# Side-chain substitutions in a nanobody against a bacterial HPt domain

The nanobody covered a mostly helical surface of a bacterial HPt domain-containing protein, where leucine, isoleucine and phenylalanine side chains lay among glutamates, a glutamine and an asparagine. All structures and binding effects described here were computed, not measured.

Target sequence: MQIDRARALQELGISEKLFNELLEIFIEQTESALKIFEETVYNKDYEEIRKNAHFIKGSAGNLRIDGIQGMAKEIERGAIEQQDIIVIKNNIGKLRVFFEEVKKEVSDG

Starting nanobody: DVQLQESGGGLVQAGGSLRLSCAASGSISDFWIVGWWRQAPGKEREFVARIDYTGKISLADSVKGRFTISIDSAENTLALQMNRLKPEDTAVYYCFAVSNGLYWGQGTQVTVSS

The two are predicted to dock like this:
Amino acid sequence: MQIDRARALQELGISEKLFNELLEIFIEQTESALKIFEETVYNKDYEEIRKNAHFIKGSAGNLRIDGIQGMAKEIERGAIEQQDIIVIKNNIGKLRVFFEEVKKEVSDG
Amino acid sequence: DVQLQESGGGLVQAGGSLRLSCAASGSISDFWIVGWWRQAPGKEREFVARIDYTGKISLADSVKGRFTISIDSAENTLALQMNRLKPEDTAVYYCFAVSNGLYWGQGTQVTVSS
């Protein structure tokens, strides 16, 4: 379970309606970000990988989606340190798995 | 912490226009989301318009073609141009930003008389 709705609503102090609106925005933007990773990993564009991961980390953190936040933080750190691109690619793969879980949890209600 | 300050609300006749402004203490261009929500008496706060960090603009269906949202990066302000106002647009309008947290302005009243 990627989304702890009760905890998120309590910590953020917002309505469920607003939380759901932010989730839909997050999903749309993260889908786009994952496509950007495909090109930037292929090109070994560490700075763009870093920026992209930083964004996902921040947005996931704001919604208390700890699994995605943690994996995005790892990808960001790896880009800063210019890790072997294969390691970064593998971590992006894990991020996508977590993101698919998020999308399923939102669609299943 | 980000501070948000709205201005530009007021009383206007139906069919008229208003321009809302929101000044921010942080760089608006770097926010995940910046936008406008509104709350009519006795109703839940509802989405009006937003700009995301890529510059993508989204508007609620009820305001498309009438409202325009923009950022003035030099002044670090968010604007909402509201044209062809209807009594149904009467609400408190809130500037909203998401960056390292979620931040709301105090709100500005818009009243559209018939």

Residues were numbered sequentially along each chain, not by an antibody scheme. Each mutant was made from, and compared with, the best design so far, called the incumbent.

## CDR2 and CDR3 around the hydrophobic patch

With Y53N/L102P in place, the nanobody was predicted to bind more tightly. In CDR2, Asn53 kept the tyrosine's contact with target Phe55 and added a hydrogen bond to target Gln29. In CDR3, Pro102 lay against target Leu12 and Ile14, where leucine had met Ile14 and Asn62. Binder Trp32 and Thr54 gained packing, although binder Phe96 left target Leu22 and binder Ser99 lost its backbone hydrogen bond. Both substitutions were carried forward, their separate effects unknown.

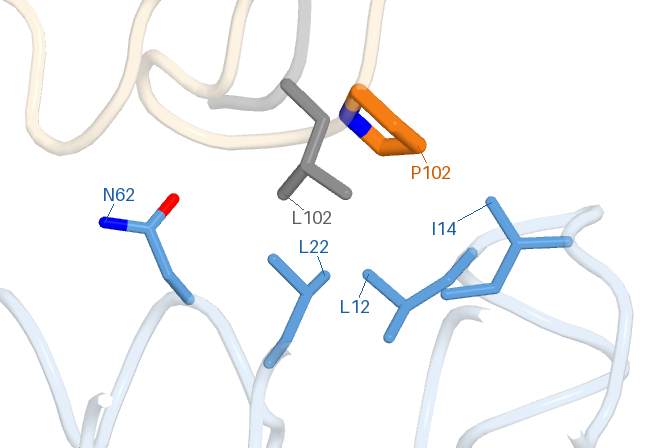
Binder substitution L102P, with the old side chain gray, the new one orange, and target Leu12, Ile14, Leu22 and Asn62 blue. Dashes in these pictures mark polar contacts in a single prediction; some don't hold up in repeat predictions, and the text doesn't count them.

K56R/S58K was flagged for a possible loss of predicted affinity. Binder Arg56 preserved the lysine's salt bridge to target Glu28, while Lys58, replacing a serine with no stable contact, paired with target Glu21 and Glu24. These contacts did not explain the loss, though exposed salt bridges often barely repay the cost of shedding water.

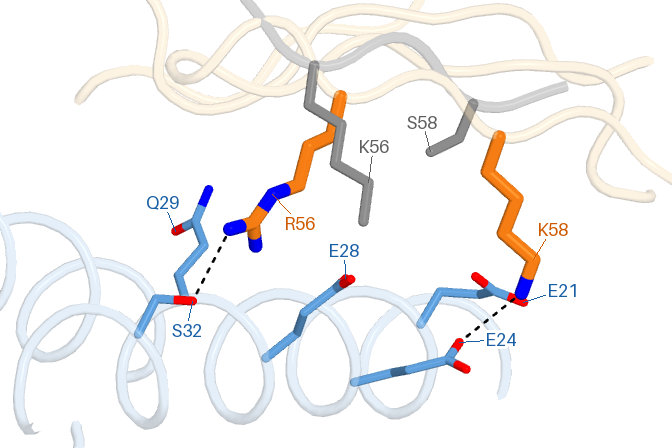
K56R/S58K beside target Glu21, Glu24 and Glu28.

I33V/K56R was expected to make the nanobody a far weaker binder than the incumbent. Val33 in CDR1 reached target Leu22 as well as Ile25, and binder Arg56 added packing to the salt bridge with target Glu28. The contacts again offered no explanation, but K56R, common to both setbacks, became a suspect.

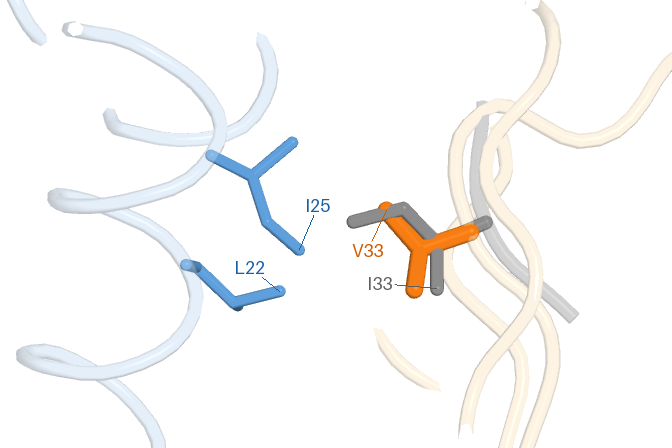
I33V beside target Leu22 and Ile25.

## Aromatic contacts and their neighbours

In summary, D52H/F96Y was a large predicted setback. Binder Asp52 had hydrogen-bonded to target Gln29, and binder Phe96 had rested on target Leu18. The mutant could not be placed reliably on the target. A bulkier histidine may have disrupted the hydrogen bond, or the tyrosine hydroxyl may have suited its nonpolar surroundings poorly.

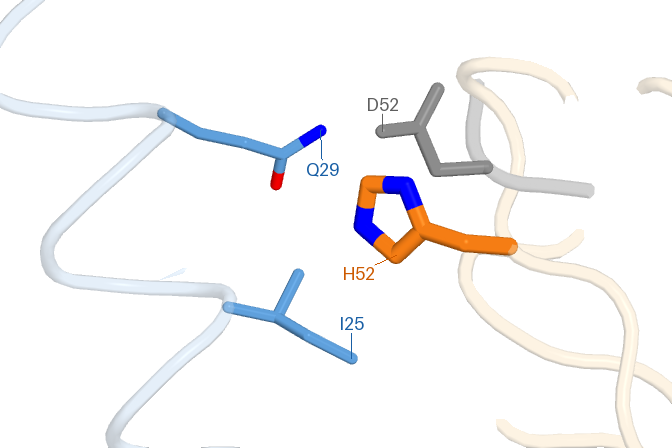
D52H beside target Ile25 and Gln29.

Once W32L/S99G was introduced, modelled binding was much looser, and no dependable complex emerged. Trp32 in CDR1 had spanned target Leu22, Ile25, Phe26, Ser59, Asn62 and Leu63 and hydrogen-bonded to Gln29, whereas binder Ser99 had only grazed target Asn62. Leucine lacks the indole's breadth and its hydrogen-bond donor, making W32L the likelier cause, although glycine could also have loosened CDR3.

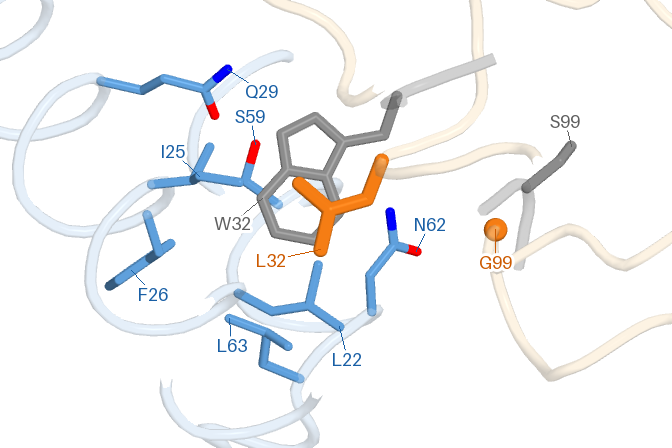
W32L/S99G among target residues including Leu22, Ile25, Phe26, Gln29 and Asn62.

## The surface around target Leu22, Ile25 and Asn62

The prediction for I33V/G101R pointed to a possible affinity gain. Binder Val33 again added target Leu22 to its Ile25 contact. Binder Arg101 gave up the glycine's backbone hydrogen bond to target Asn62 and merely brushed Leu12, but neighbouring Asn100 gained a backbone hydrogen bond to target Arg64. Binder Asn53 and Val98 lost some packing. Since I33V had fared badly alongside K56R, the accompanying substitution evidently mattered. This mutant became the incumbent.

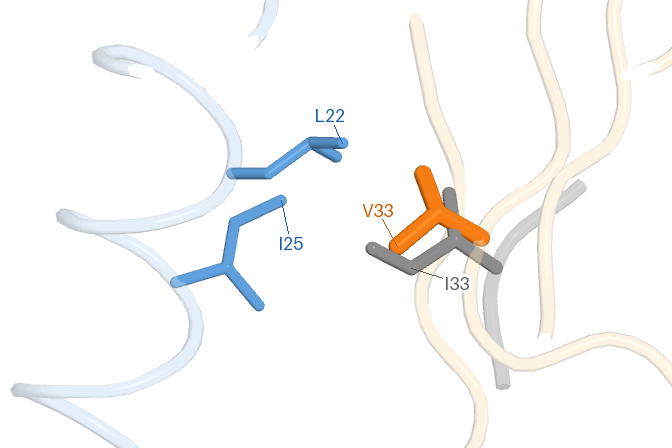
I33V with target Leu22 and Ile25.

V33I/R50S was computed to leave the nanobody far less able to bind than the incumbent. Restoring binder Ile33 removed the contact with target Leu22. Binder Arg50 had lain against target Ile25, whereas Ser50 made no lasting contact, and binder Trp32 also lost Ile25. Thinner coverage of these hydrophobic residues plausibly accounted for the decline.

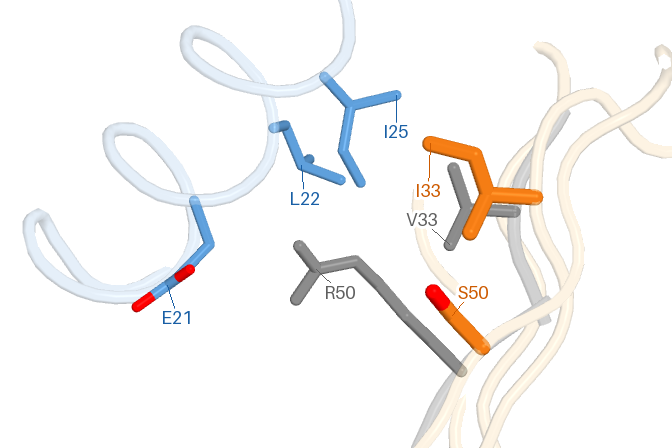
V33I/R50S beside target Glu21, Leu22 and Ile25.

V98L/S99Q amounted to a predicted improvement. Binder Leu98 packed against target Asn62, where valine had touched Leu22, and binder Gln99 turned the serine's glancing contact with Asn62 into a hydrogen bond. The longer side chains apparently reached this asparagine better. Binder Trp37 also gained a hydrogen bond to target Glu21, and binder Phe96 regained target Leu22. Both substitutions were retained.

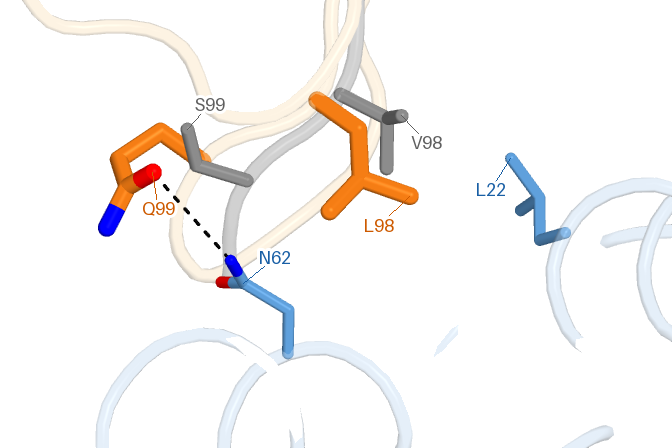
V98L/S99Q beside target Leu22 and Asn62.

With V33P/F96L introduced, the nanobody was predicted to bind far more loosely. Binder Pro33 kept target Leu22 but lost Ile25, and binder Leu96 scarcely reached target Leu22, where phenylalanine had covered both Leu18 and Leu22. Binder Trp32 shifted its contacts, and binder Asn53 lost its hydrogen bond to target Gln29. Removal of the aromatic ring and distortion of CDR1 by proline were both plausible causes.

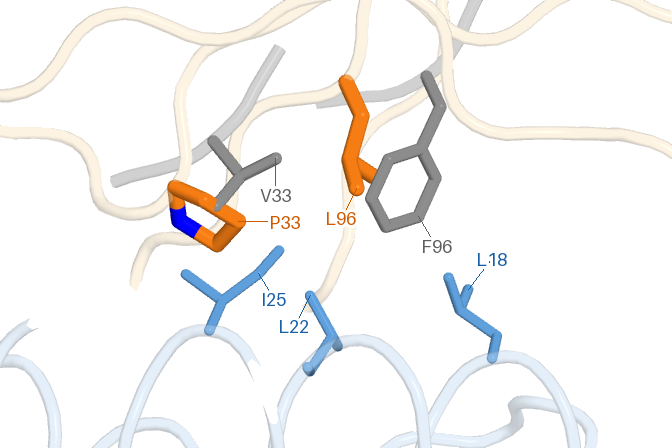
V33P/F96L beside target Leu18, Leu22 and Ile25.

## Polar contacts at target Glu28 and Gln29

R50N/K56Y raised a flag for a possible large loss of computed affinity. Binder Asn50 still touched target Ile25, but binder Tyr56 kept only the lysine's packing against target Glu28, without the salt bridge. Binder Trp37 lost its hydrogen bond to target Glu21, although binder Phe47 gained contact there. Removing two positive charges probably made a poorer match to this acidic helix.

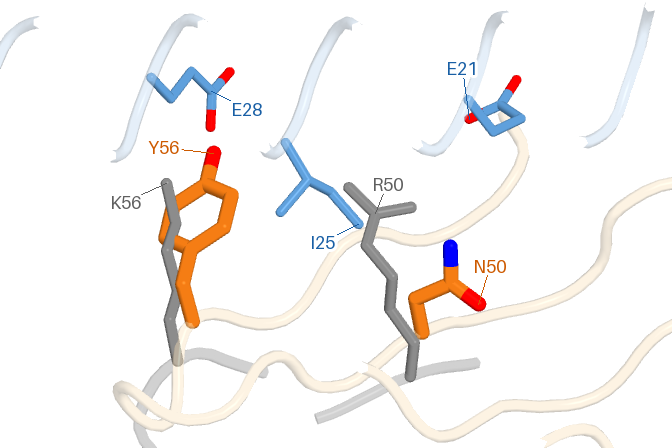
R50N/K56Y beside target Glu21, Ile25 and Glu28.

D52S/L98D was expected to render binding much weaker than the incumbent's, and the model settled on no trustworthy arrangement. Serine may have been too short to keep binder Asp52's hydrogen bond to target Gln29. Aspartate also put a charge where binder Leu98 had packed against target Asn62, close to the hydrophobic patch.

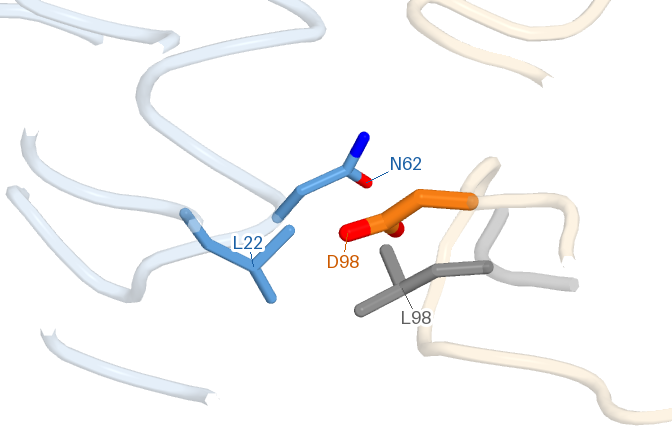
L98D beside target Leu22 and Asn62.

The computed verdict on V33L/N53Y was a large setback. Binder Leu33 held target Ile25 but, like isoleucine, missed Leu22, which binder Phe96 also lost. Binder Tyr53 stayed against target Phe55 without the asparagine's hydrogen bond to Gln29. Each substitution thus undid a contact acquired earlier, and either could have contributed.

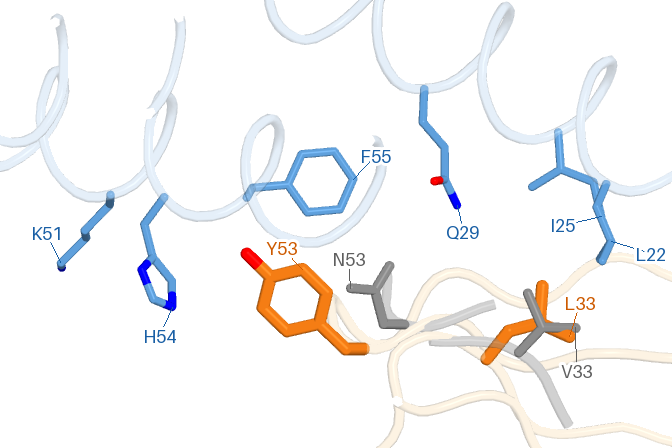
V33L/N53Y with target residues including Leu22, Ile25, Gln29 and Phe55.

## The hydrophobic patch and its edges

Once R50Y/F96E was made, predicted binding became far looser, and the nanobody's position was uncertain. Binder Arg50 had covered target Ile25, and binder Phe96 had covered target Leu18 and Leu22. A carboxylate facing those leucines would be costly to bury, which suggested F96E as the greater liability.

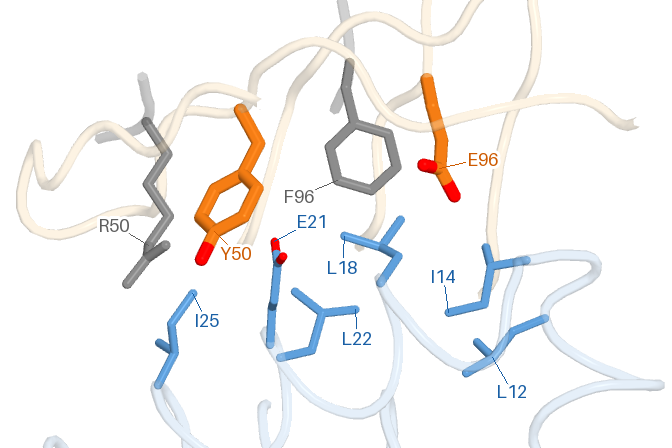
R50Y/F96E with target residues including Leu18, Glu21, Leu22 and Ile25.

R50I/Q99L signalled a possible drop in modelled affinity. Binder Ile50 maintained contact with target Ile25, although binder Trp32 lost it. Binder Leu99, unable to form the glutamine's side-chain hydrogen bond, only skimmed target Asn62. Either loss could have mattered.

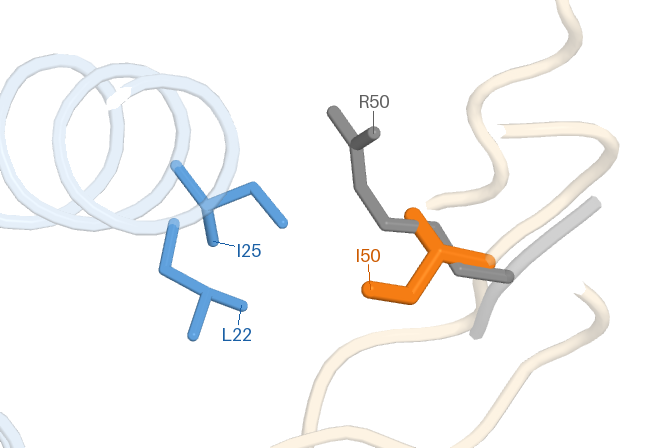
R50I beside target Leu22 and Ile25.

W32N/P102E was predicted to make the nanobody much less effective at binding than the incumbent, and it yielded no reliable bound structure. Asparagine was presumably too small to replace binder Trp32 across the patch, while glutamate brought a charge to where binder Pro102 had met target Leu12 and Ile14.

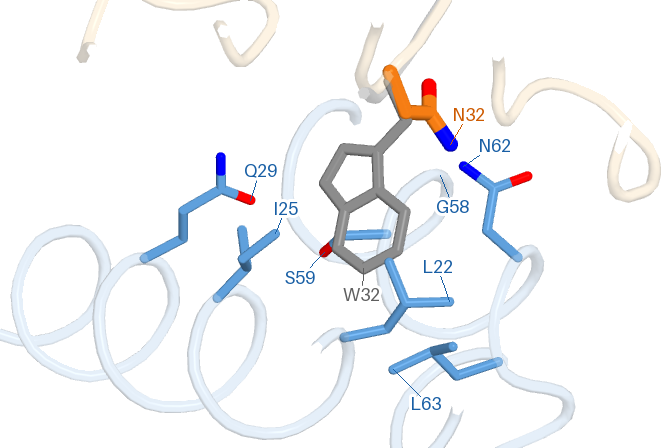
W32N laid onto the earlier design's pose, with target residues including Leu22, Ile25, Gln29 and Asn62.

Overall, R50Y/L98A was a predicted setback. Binder Tyr50 kept the contact with target Ile25, but the small Ala98 hardly reached target Asn62. New polar contacts from binder Glu44 and Arg45 to target Lys17 apparently did not compensate. The decline was milder than with R50Y/F96E, consistent with a substantial penalty from F96E.

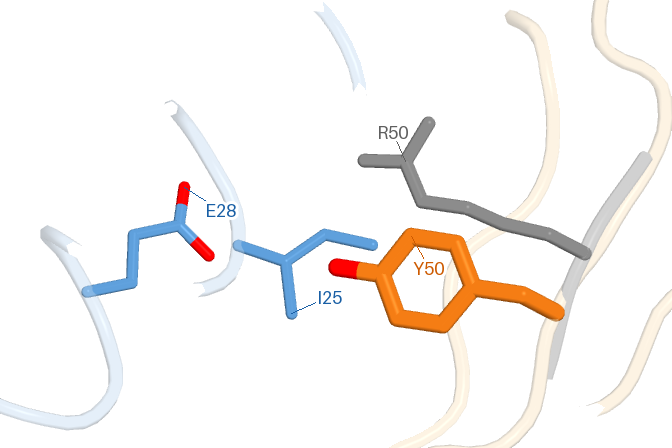
R50Y beside target Ile25 and Glu28.

## The whole interface

The best design combined I33V/Y53N/V98L/S99Q/G101R/L102P and was predicted to bind far better than the starting nanobody, with a confidently modelled interface.

Final sequence: DVQLQESGGGLVQAGGSLRLSCAASGSISDFWVVGWWRQAPGKEREFVARIDNTGKISLADSVKGRFTISIDSAENTLALQMNRLKPEDTAVYYCFALQNRPYWGQGTQVTVSS

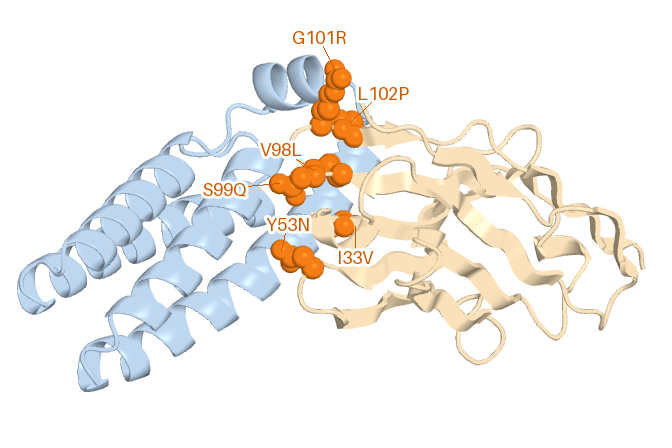
The final complex, with the target pale blue, the binder pale orange and side chains that differ from the start as orange spheres.

Because substitutions came in pairs, preferences at single positions remained inferences. The predictions favored broad nonpolar coverage of target Leu18, Leu22, Ile25 and Phe26, supplied by the binder's large aromatics Trp32, Trp37, Phe96 and Trp104 and its compact Val33. Binder Pro102 extended that coverage to target Leu12 and Ile14.

Around this core, they favored short hydrogen-bonding side chains, binder Asp52 and Asn53, facing target Gln29, and the longer binder Leu98 and Gln99 for packing and hydrogen bonding at target Asn62. Long, positive side chains suited the acidic helix, with binder Arg50 over target Ile25 and binder Lys56 paired with target Glu28; every mutant that changed either fared worse. The predictions argued against shrinking binder Trp32, Phe96 or Leu98, placing acidic residues at binder positions 96, 98 or 102, and assuming that extra salt bridges would improve a design.